Student: The target is a bacterial ASCH domain-containing protein: MTACGWRALSIIQPWTWCIAHGFKTVENRNWKPGNPGLRFRGDVLLHAGQKFDRDDYDWIAETFPNIPLPLPHEFERGGIIGRARIVDVVREMDSPWFFGPIGLVMADASPLPFQPCKGALGFFNPGEAARPFASPIPAHLAQGRLL

The starting design is a 64-residue minibinder: MVELTLAQWVEAAVRYARKRGLSEAEIRRLYEEEVGPAFDSAAVQRFVKKIKERVRERKRELRQ

Here is the predicted structure of the unmutated complex.
């Protein structure tokens, strides 16, 4: 099989949806300074975990009434729902979405068709679940195509 | 992109807290504790975080 260039990150709904649709530009984590994930930059698949946090849903609905949130039962769970690019890791950010202690700054987010996938802690290799999505191809390999 | 002023952010947190049963006195106390003379993003973030924490704690207390 092709080597998967994607990494994935599991996020609890409804936060995953908010990132995938470009409303939320930061993912909050409490990783310790030695966590190698703090150095990761690049494309990431957004994996919606099995849990849905109703308290966070209510807070989002109250704080951002103009976001067209799905109904609570409509949120996809247990799979990939989008992609983004991690461009920075910060300890401060002027954003209503940042609570810290660290923030993974996300750019170029967009939704993807749902693909069932088991989640994991931290960044993980989604394996075959990433097959429907085009992998990033390093520029020096683009002419020869890996496949 | 969704943008909020600091005042809008505080008001949203206050509305959220009211709907979840926090008293006006408790909301004012949390505001005064976290938002001092400097009304800035960091202070508002601390206030919002405390509101969310207190709402979750109240919810757990009511379930016991």

How does it sit on the target?

Tutor: Every structure and outcome here is a prediction, with no affinity measurements behind it. The binder mainly uses its first and third helices. On the first, Tyr16 lies against target Asp58, Trp59 and Glu62, while Arg15, Lys19 and Arg20 pair with those acids. Binder Trp9 rests on target Ser95 and Pro96, and binder Ala12 on target Thr63.

On the third helix, Ser41 and Gln45 hydrogen-bond to the target loop from Met93 to Ser95, and Val48 meets target Trp59 and Phe99. Further along, Lys52, Arg56 and Lys59 face the target's acidic patch of Asp53, Asp55 and Asp56.

Student: The first round mutates the binder with Arg56Lys. Arg56 forms salt bridges with target Asp53, Asp55 and Asp56. I only have budget for variants that improve binding. Does this qualify?

Tutor: It doesn't; predicted binding drops sharply, and no reliable pose emerges. The charge is unchanged, so this particular interface may depend on arginine's reach or its broad hydrogen-bonding tip.

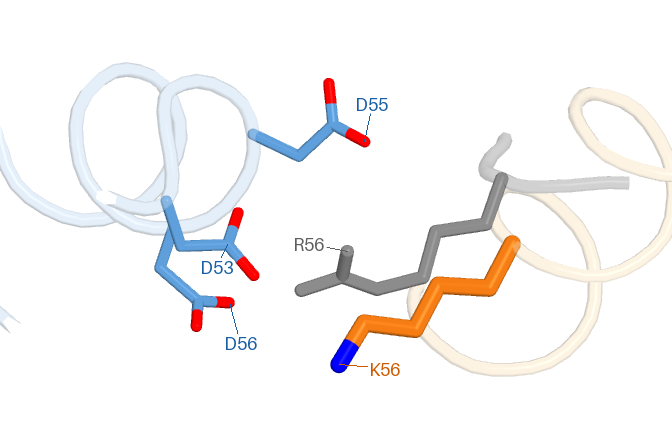
Arg56Lys, with the old side chain gray, the new one orange, and target Asp53, Asp55 and Asp56 blue. Throughout, dashed lines are the polar contacts of just the one model drawn; the text counts only contacts that most of the models share.

Student: Leu4, in the binder's opening loop, rests on target Phe64 and Pro96. How should Leu4Pro rank against the best design so far?

Tutor: Below it in predicted binding. Proline keeps the Phe64 contact but loses Pro96, and its neighbours rearrange, with binder Val2 leaving target Phe64. Its rigid backbone may suit this loop poorly.

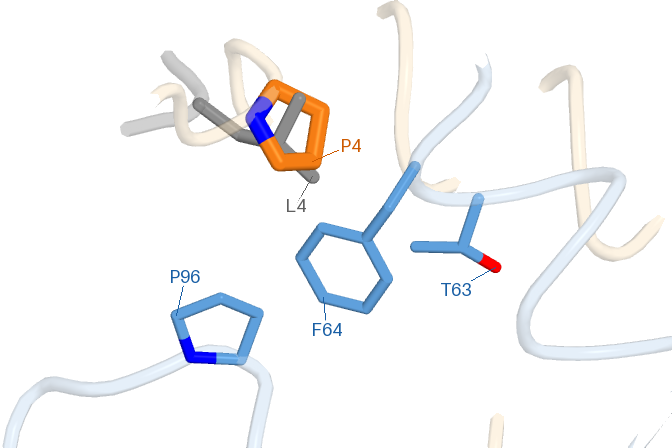
Leu4Pro beside target Thr63, Phe64 and Pro96.

Student: Binder Ser41 hydrogen-bonds to target Asp94. Is Ser41Lys a stronger binder or a weaker one?

Tutor: A far weaker one in the prediction, with no dependable placement. Lysine beside an aspartate sounds attractive, but a long side chain may not fit where little serine makes a close hydrogen bond.

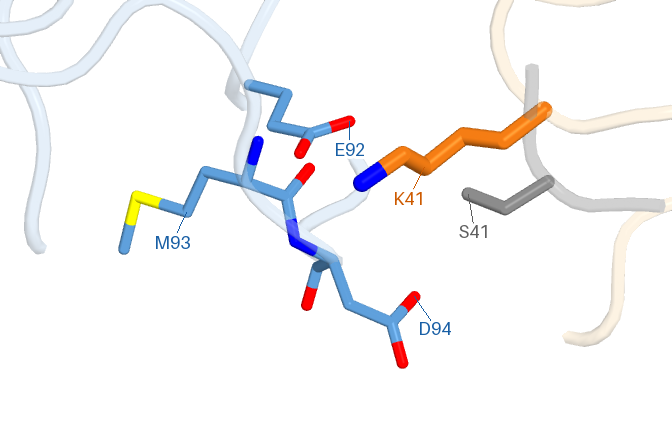
Ser41Lys near target Glu92, Met93 and Asp94.

Student: Tyr16Asp replaces the ring lying against target Asp58, Trp59 and Glu62. Does it earn a place in my budget?

Tutor: No; computed binding falls steeply, and the pose becomes uncertain. The likely cost is both losing aromatic packing and putting a negative charge between target acids.

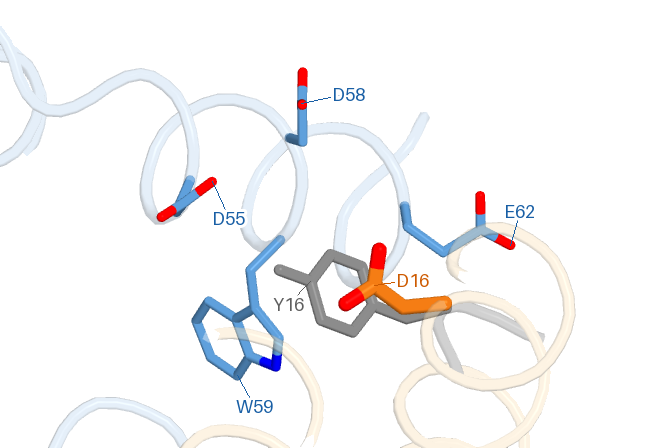
Tyr16Asp laid onto the earlier design's pose, with target Asp55, Asp58, Trp59 and Glu62.

Student: Where does Arg56Glu rank? It changes the arginine paired with target Asp53, Asp55 and Asp56.

Tutor: Far below the starting design, by prediction, and without a trustworthy pose. Reversing the charge probably turns attraction to that patch into repulsion.

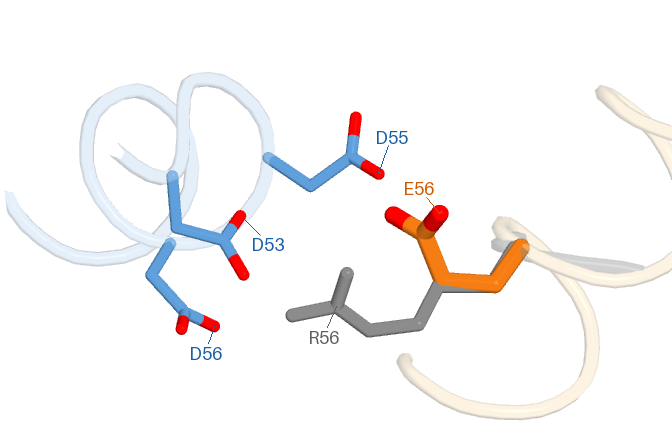
Arg56Glu overlaid on the earlier design's pose, with target Asp53, Asp55 and Asp56.

Student: Binder Arg15 lies along target Glu62, pairing with its charge and hydrogen-bonding to its backbone. Is Arg15Tyr stronger or weaker?

Tutor: It is expected to be much weaker, and its position on the target is unresolved. Tyrosine offers packing surface but cannot replace the salt bridge, which may explain the loss.

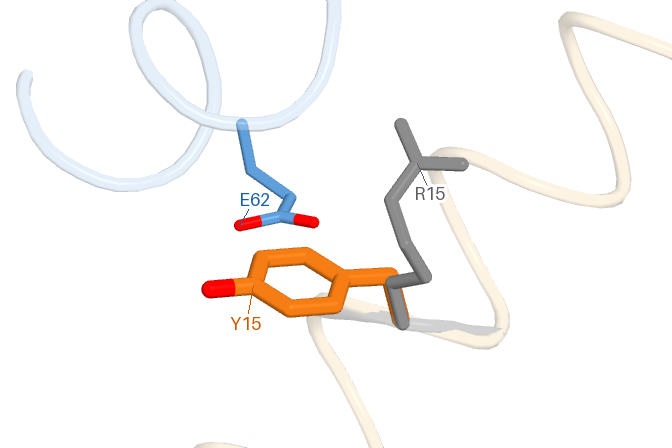
Arg15Tyr placed on the earlier design's pose, beside target Glu62.

Student: Binder Lys52 forms a salt bridge with target Asp56 and leans on target Trp59. Does Lys52Met qualify as an improvement?

Tutor: It doesn't; modelled binding goes down, with no clear pose. Methionine is similarly long and flexible but neutral, which suggests that the charge matters.

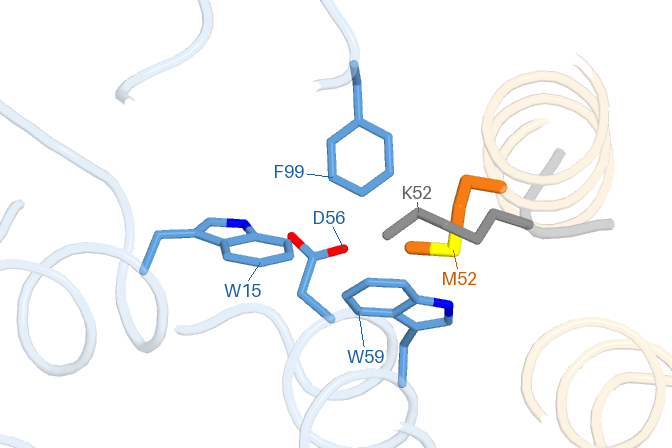
Lys52Met among target Trp15, Asp56, Trp59 and Phe99.

Student: How does Leu4Lys rank, given that the leucine touches target Phe64 and Pro96?

Tutor: About level with the starting design in predicted binding, so leucine stays. Lysine finds no lasting contact, and binder Val2 loses its packing too. Those loop contacts seem dispensable, which fits the idea that proline's problem is backbone shape.

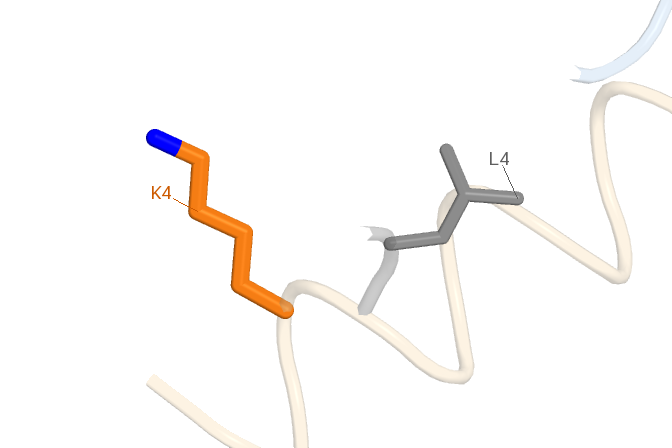
Leu4Lys with the old binder laid onto the new pose and no target residue close enough to draw.

Student: Lys52Leu changes the lysine that meets target Asp56 and Trp59. Stronger or weaker?

Tutor: Weaker, the prediction says, and it cannot be placed with confidence. A branched hydrophobic side chain apparently does not make up for the missing salt bridge either.

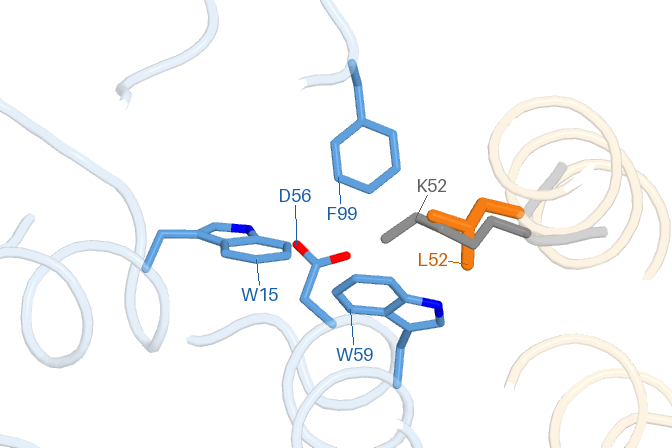
Lys52Leu with target Trp15, Asp56, Trp59 and Phe99.

Student: And Lys52Gln, at that same spot by target Asp56 and Trp59? Is it worth my budget?

Tutor: It isn't; expected binding declines, again without a settled pose. Glutamine can hydrogen-bond, so polarity without a positive charge seems insufficient here.

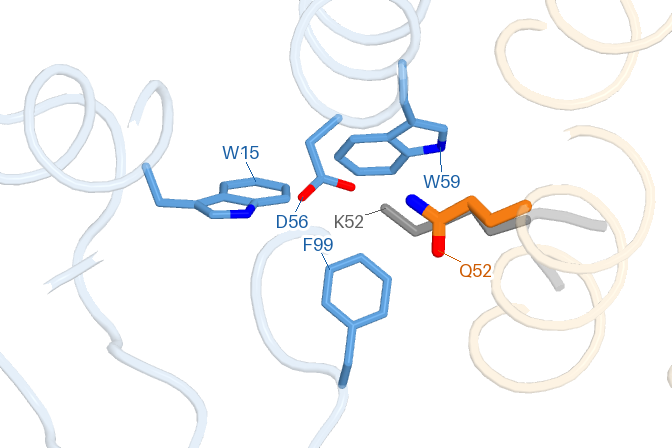
Lys52Gln facing target Trp15, Asp56, Trp59 and Phe99.

Student: Binder Val48 nestles against target Trp59 and Phe99. Where should Val48Lys be ranked?

Tutor: Far below the best design so far in computed binding, with no convincing placement. Lysine would probably bury an unpaired charge where valine fits compactly against aromatic rings.

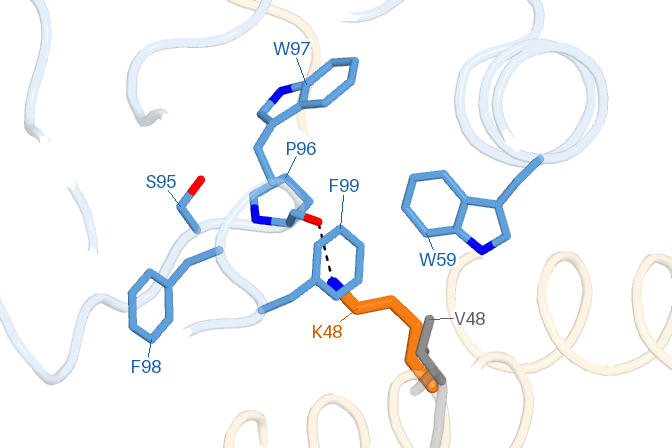
Val48Lys near target Trp59 and the stretch from Ser95 to Phe99.

Student: Lys49, on the binder's third helix, only grazes target Phe99. Which describes Lys49His, stronger or weaker?

Tutor: Weaker, as modelled, so we still hold the starting design. Histidine makes no consistent contact with the target. With so little there to lose, the contacts don't explain the drop.

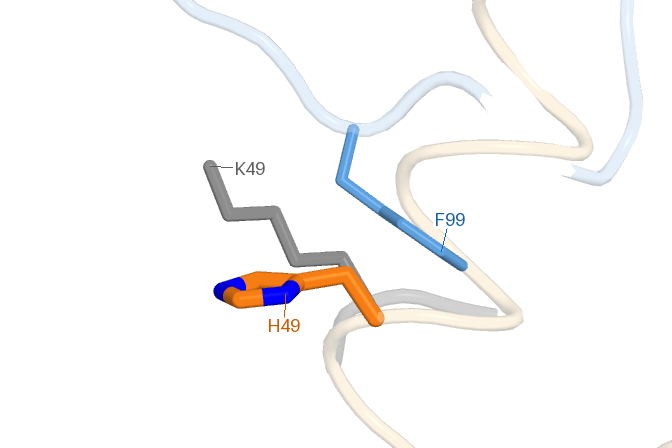
Lys49His beside target Phe99.

Student: Lys52Arg again replaces the lysine touching target Asp56 and Trp59. Does it qualify for the budget?

Tutor: It qualifies; predicted binding rises greatly, and this becomes the best design so far. Arginine keeps the Asp56 salt bridge and Trp59 packing, and also reaches target Trp15 and Phe99. Its flat, charged guanidinium group suits both aromatic rings and carboxylates. That combination plausibly explains why it surpasses lysine while methionine, leucine and glutamine fall short.

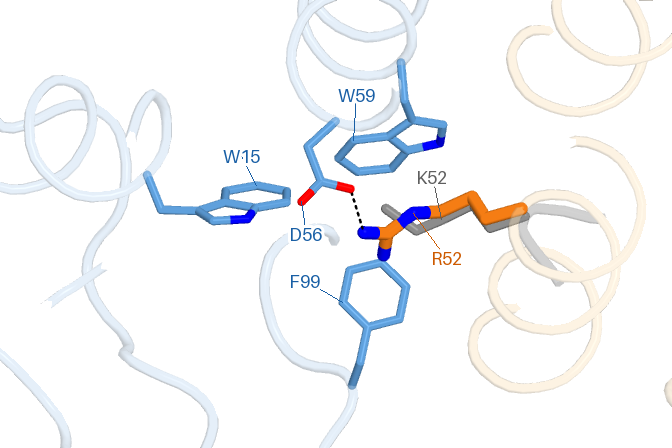
Lys52Arg amid target Trp15, Asp56, Trp59 and Phe99.

Student: With Arg52 carried forward, how does Arg20Asn rank? Binder Arg20 lies against target Asp58 in a salt bridge.

Tutor: Roughly level in the prediction, so it isn't adopted. Asparagine has no steady partner, but binder Lys59 picks up a salt bridge to target Asp58, perhaps compensating.

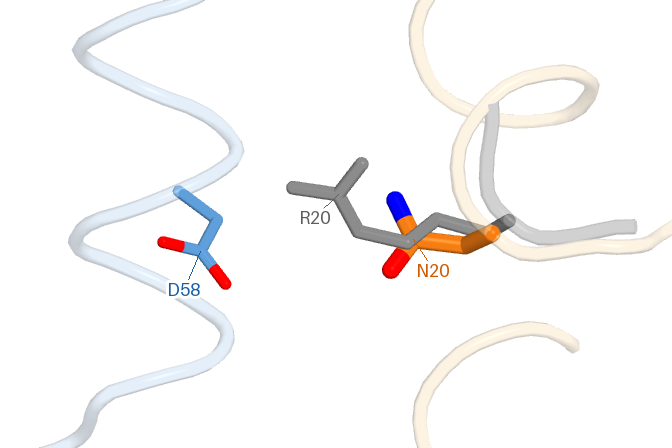
Arg20Asn near target Asp58.

Student: Lys49Arg changes the lysine that brushes target Phe99. Is that a stronger or weaker binder?

Tutor: A weaker one, by prediction, so Lys49 remains. Arginine does hydrogen-bond to the backbone of target Phe99, which leaves the decline unexplained. An added contact need not mean a better design.

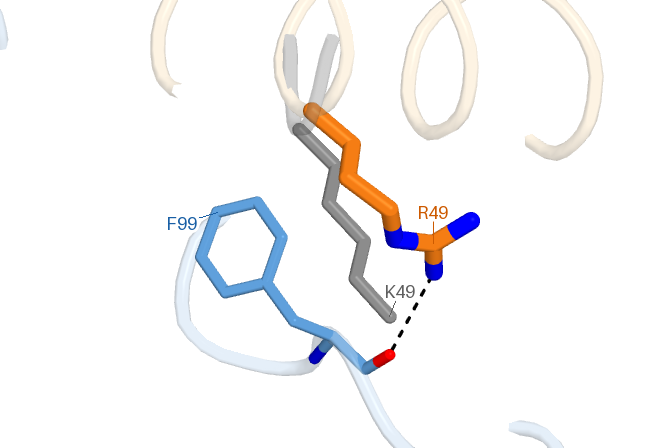
Lys49Arg next to target Phe99.

Student: This round puts Arg56Lys into the design carrying Arg52. Arg56 still pairs with target Asp53, Asp55 and Asp56. Should I spend on it?

Tutor: Yes; computed binding goes up, making this the best design so far. Lys56 keeps salt bridges to target Asp53 and Asp56 and still rests against Asp55. Binder Arg20 now pairs with target Asp55, and binder Lys49 hydrogen-bonds to the target's Phe99 backbone, though binder Arg15 loses its backbone bond to target Glu62.

The same mutation is very damaging in the starting design, and Arg52 is the only difference. Perhaps once Arg52 anchors the helix, a smaller side chain at 56 lets the surrounding contacts settle more favorably.

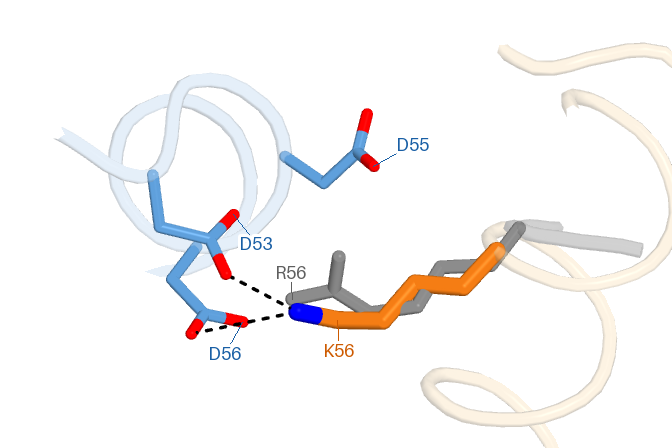
Arg56Lys facing target Asp53, Asp55 and Asp56.

Student: We now carry Arg52 and Lys56, and in this design the binder's loop residue Val2 has no persistent target contact. Where does Val2Thr rank?

Tutor: About level in modelled binding, so valine stays. Threonine just skims target Pro96, and the position probably contributes little.

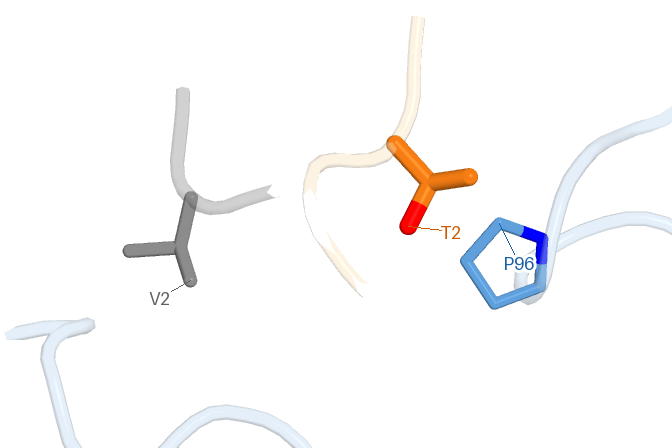
Val2Thr near target Pro96, with the old binder laid onto the new pose.

Student: Binder Tyr16 now hydrogen-bonds to the backbone of target Asp55, besides covering Asp58, Trp59 and Glu62. Is Tyr16Trp stronger or weaker?

Tutor: It is predicted to be weaker and is set aside. Tryptophan keeps the backbone bond, but its packing shifts from target Glu62 to Asp55. Binder Leu4 and Ala13 gain contacts, while on the third helix Val48 loses target Phe99, Arg52 loses target Trp15, and Lys56 loses target Asp53. The bulkier ring may nudge that helix out of its seat.

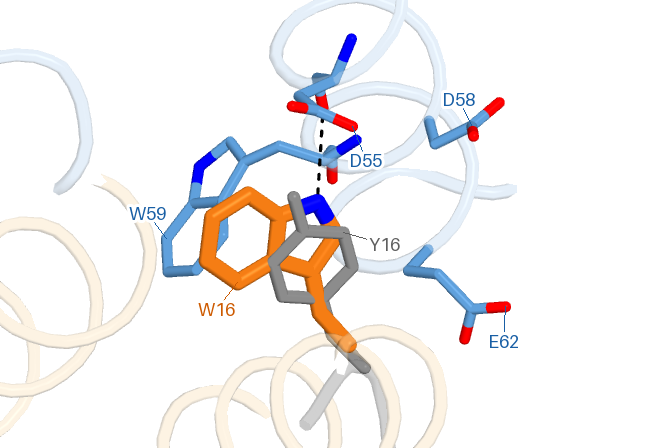
Tyr16Trp against target Asp55, Asp58, Trp59 and Glu62.

Student: Met1, at the tip of the binder's opening loop, currently touches target Phe23. Does Met1Val qualify for my budget?

Tutor: It doesn't; expected binding is essentially flat, and methionine stays. Valine holds no regular contact, suggesting that the Phe23 interaction adds little.

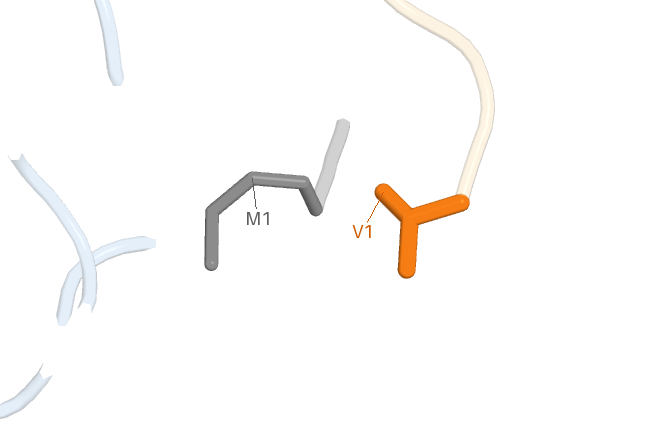
Met1Val with the old binder overlaid on the new pose and no target residue near enough to show.

Student: Which design comes out best overall?

Tutor: The one carrying Lys52Arg and Arg56Lys, which is predicted to bind far better than the start and has a confidently modelled interface. Its sequence is: MVELTLAQWVEAAVRYARKRGLSEAEIRRLYEEEVGPAFDSAAVQRFVKKIRERVKERKRELRQ

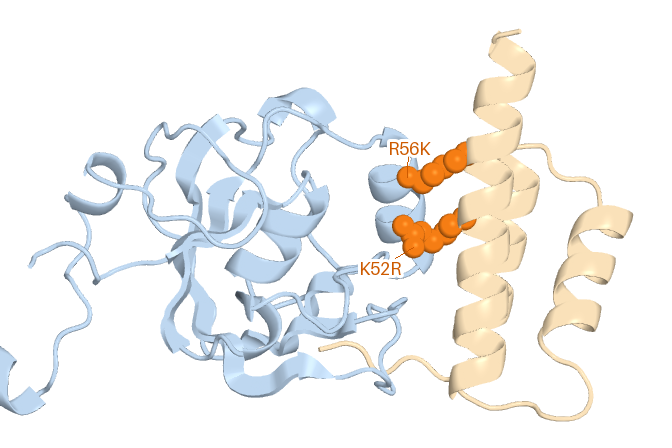
The whole final complex, with the target pale blue, the binder pale orange, and the changed side chains, Arg52 and Lys56, as orange spheres.

Student: So what does this target want from a binder?

Tutor: The predictions favor positive charges facing its acids, with snug packing around its Trp59 and Phe99. Binder position 52 does best with arginine, which can serve both needs. Position 56 favors a positive charge, with lysine preferred when Arg52 is present and arginine in the starting design.

They also favor keeping the binder's compact, hydrophobic Val48, its small hydrogen-bonding Ser41, its charged Arg15 and its aromatic Tyr16, where tyrosine outranks the larger tryptophan. Binder Trp9, Ala12, Lys19, Gln45 and Lys59 make contacts too, though no round tests them. Positions 1, 2 and 20 tolerate the mutations tried.

The predictions argue against acids at binder positions 16 and 56, neutral residues at 52, proline at 4, and histidine or arginine at 49. Nor do they reward positive charge everywhere on this acidic surface, since lysine at 41 or 48 brings a large predicted loss.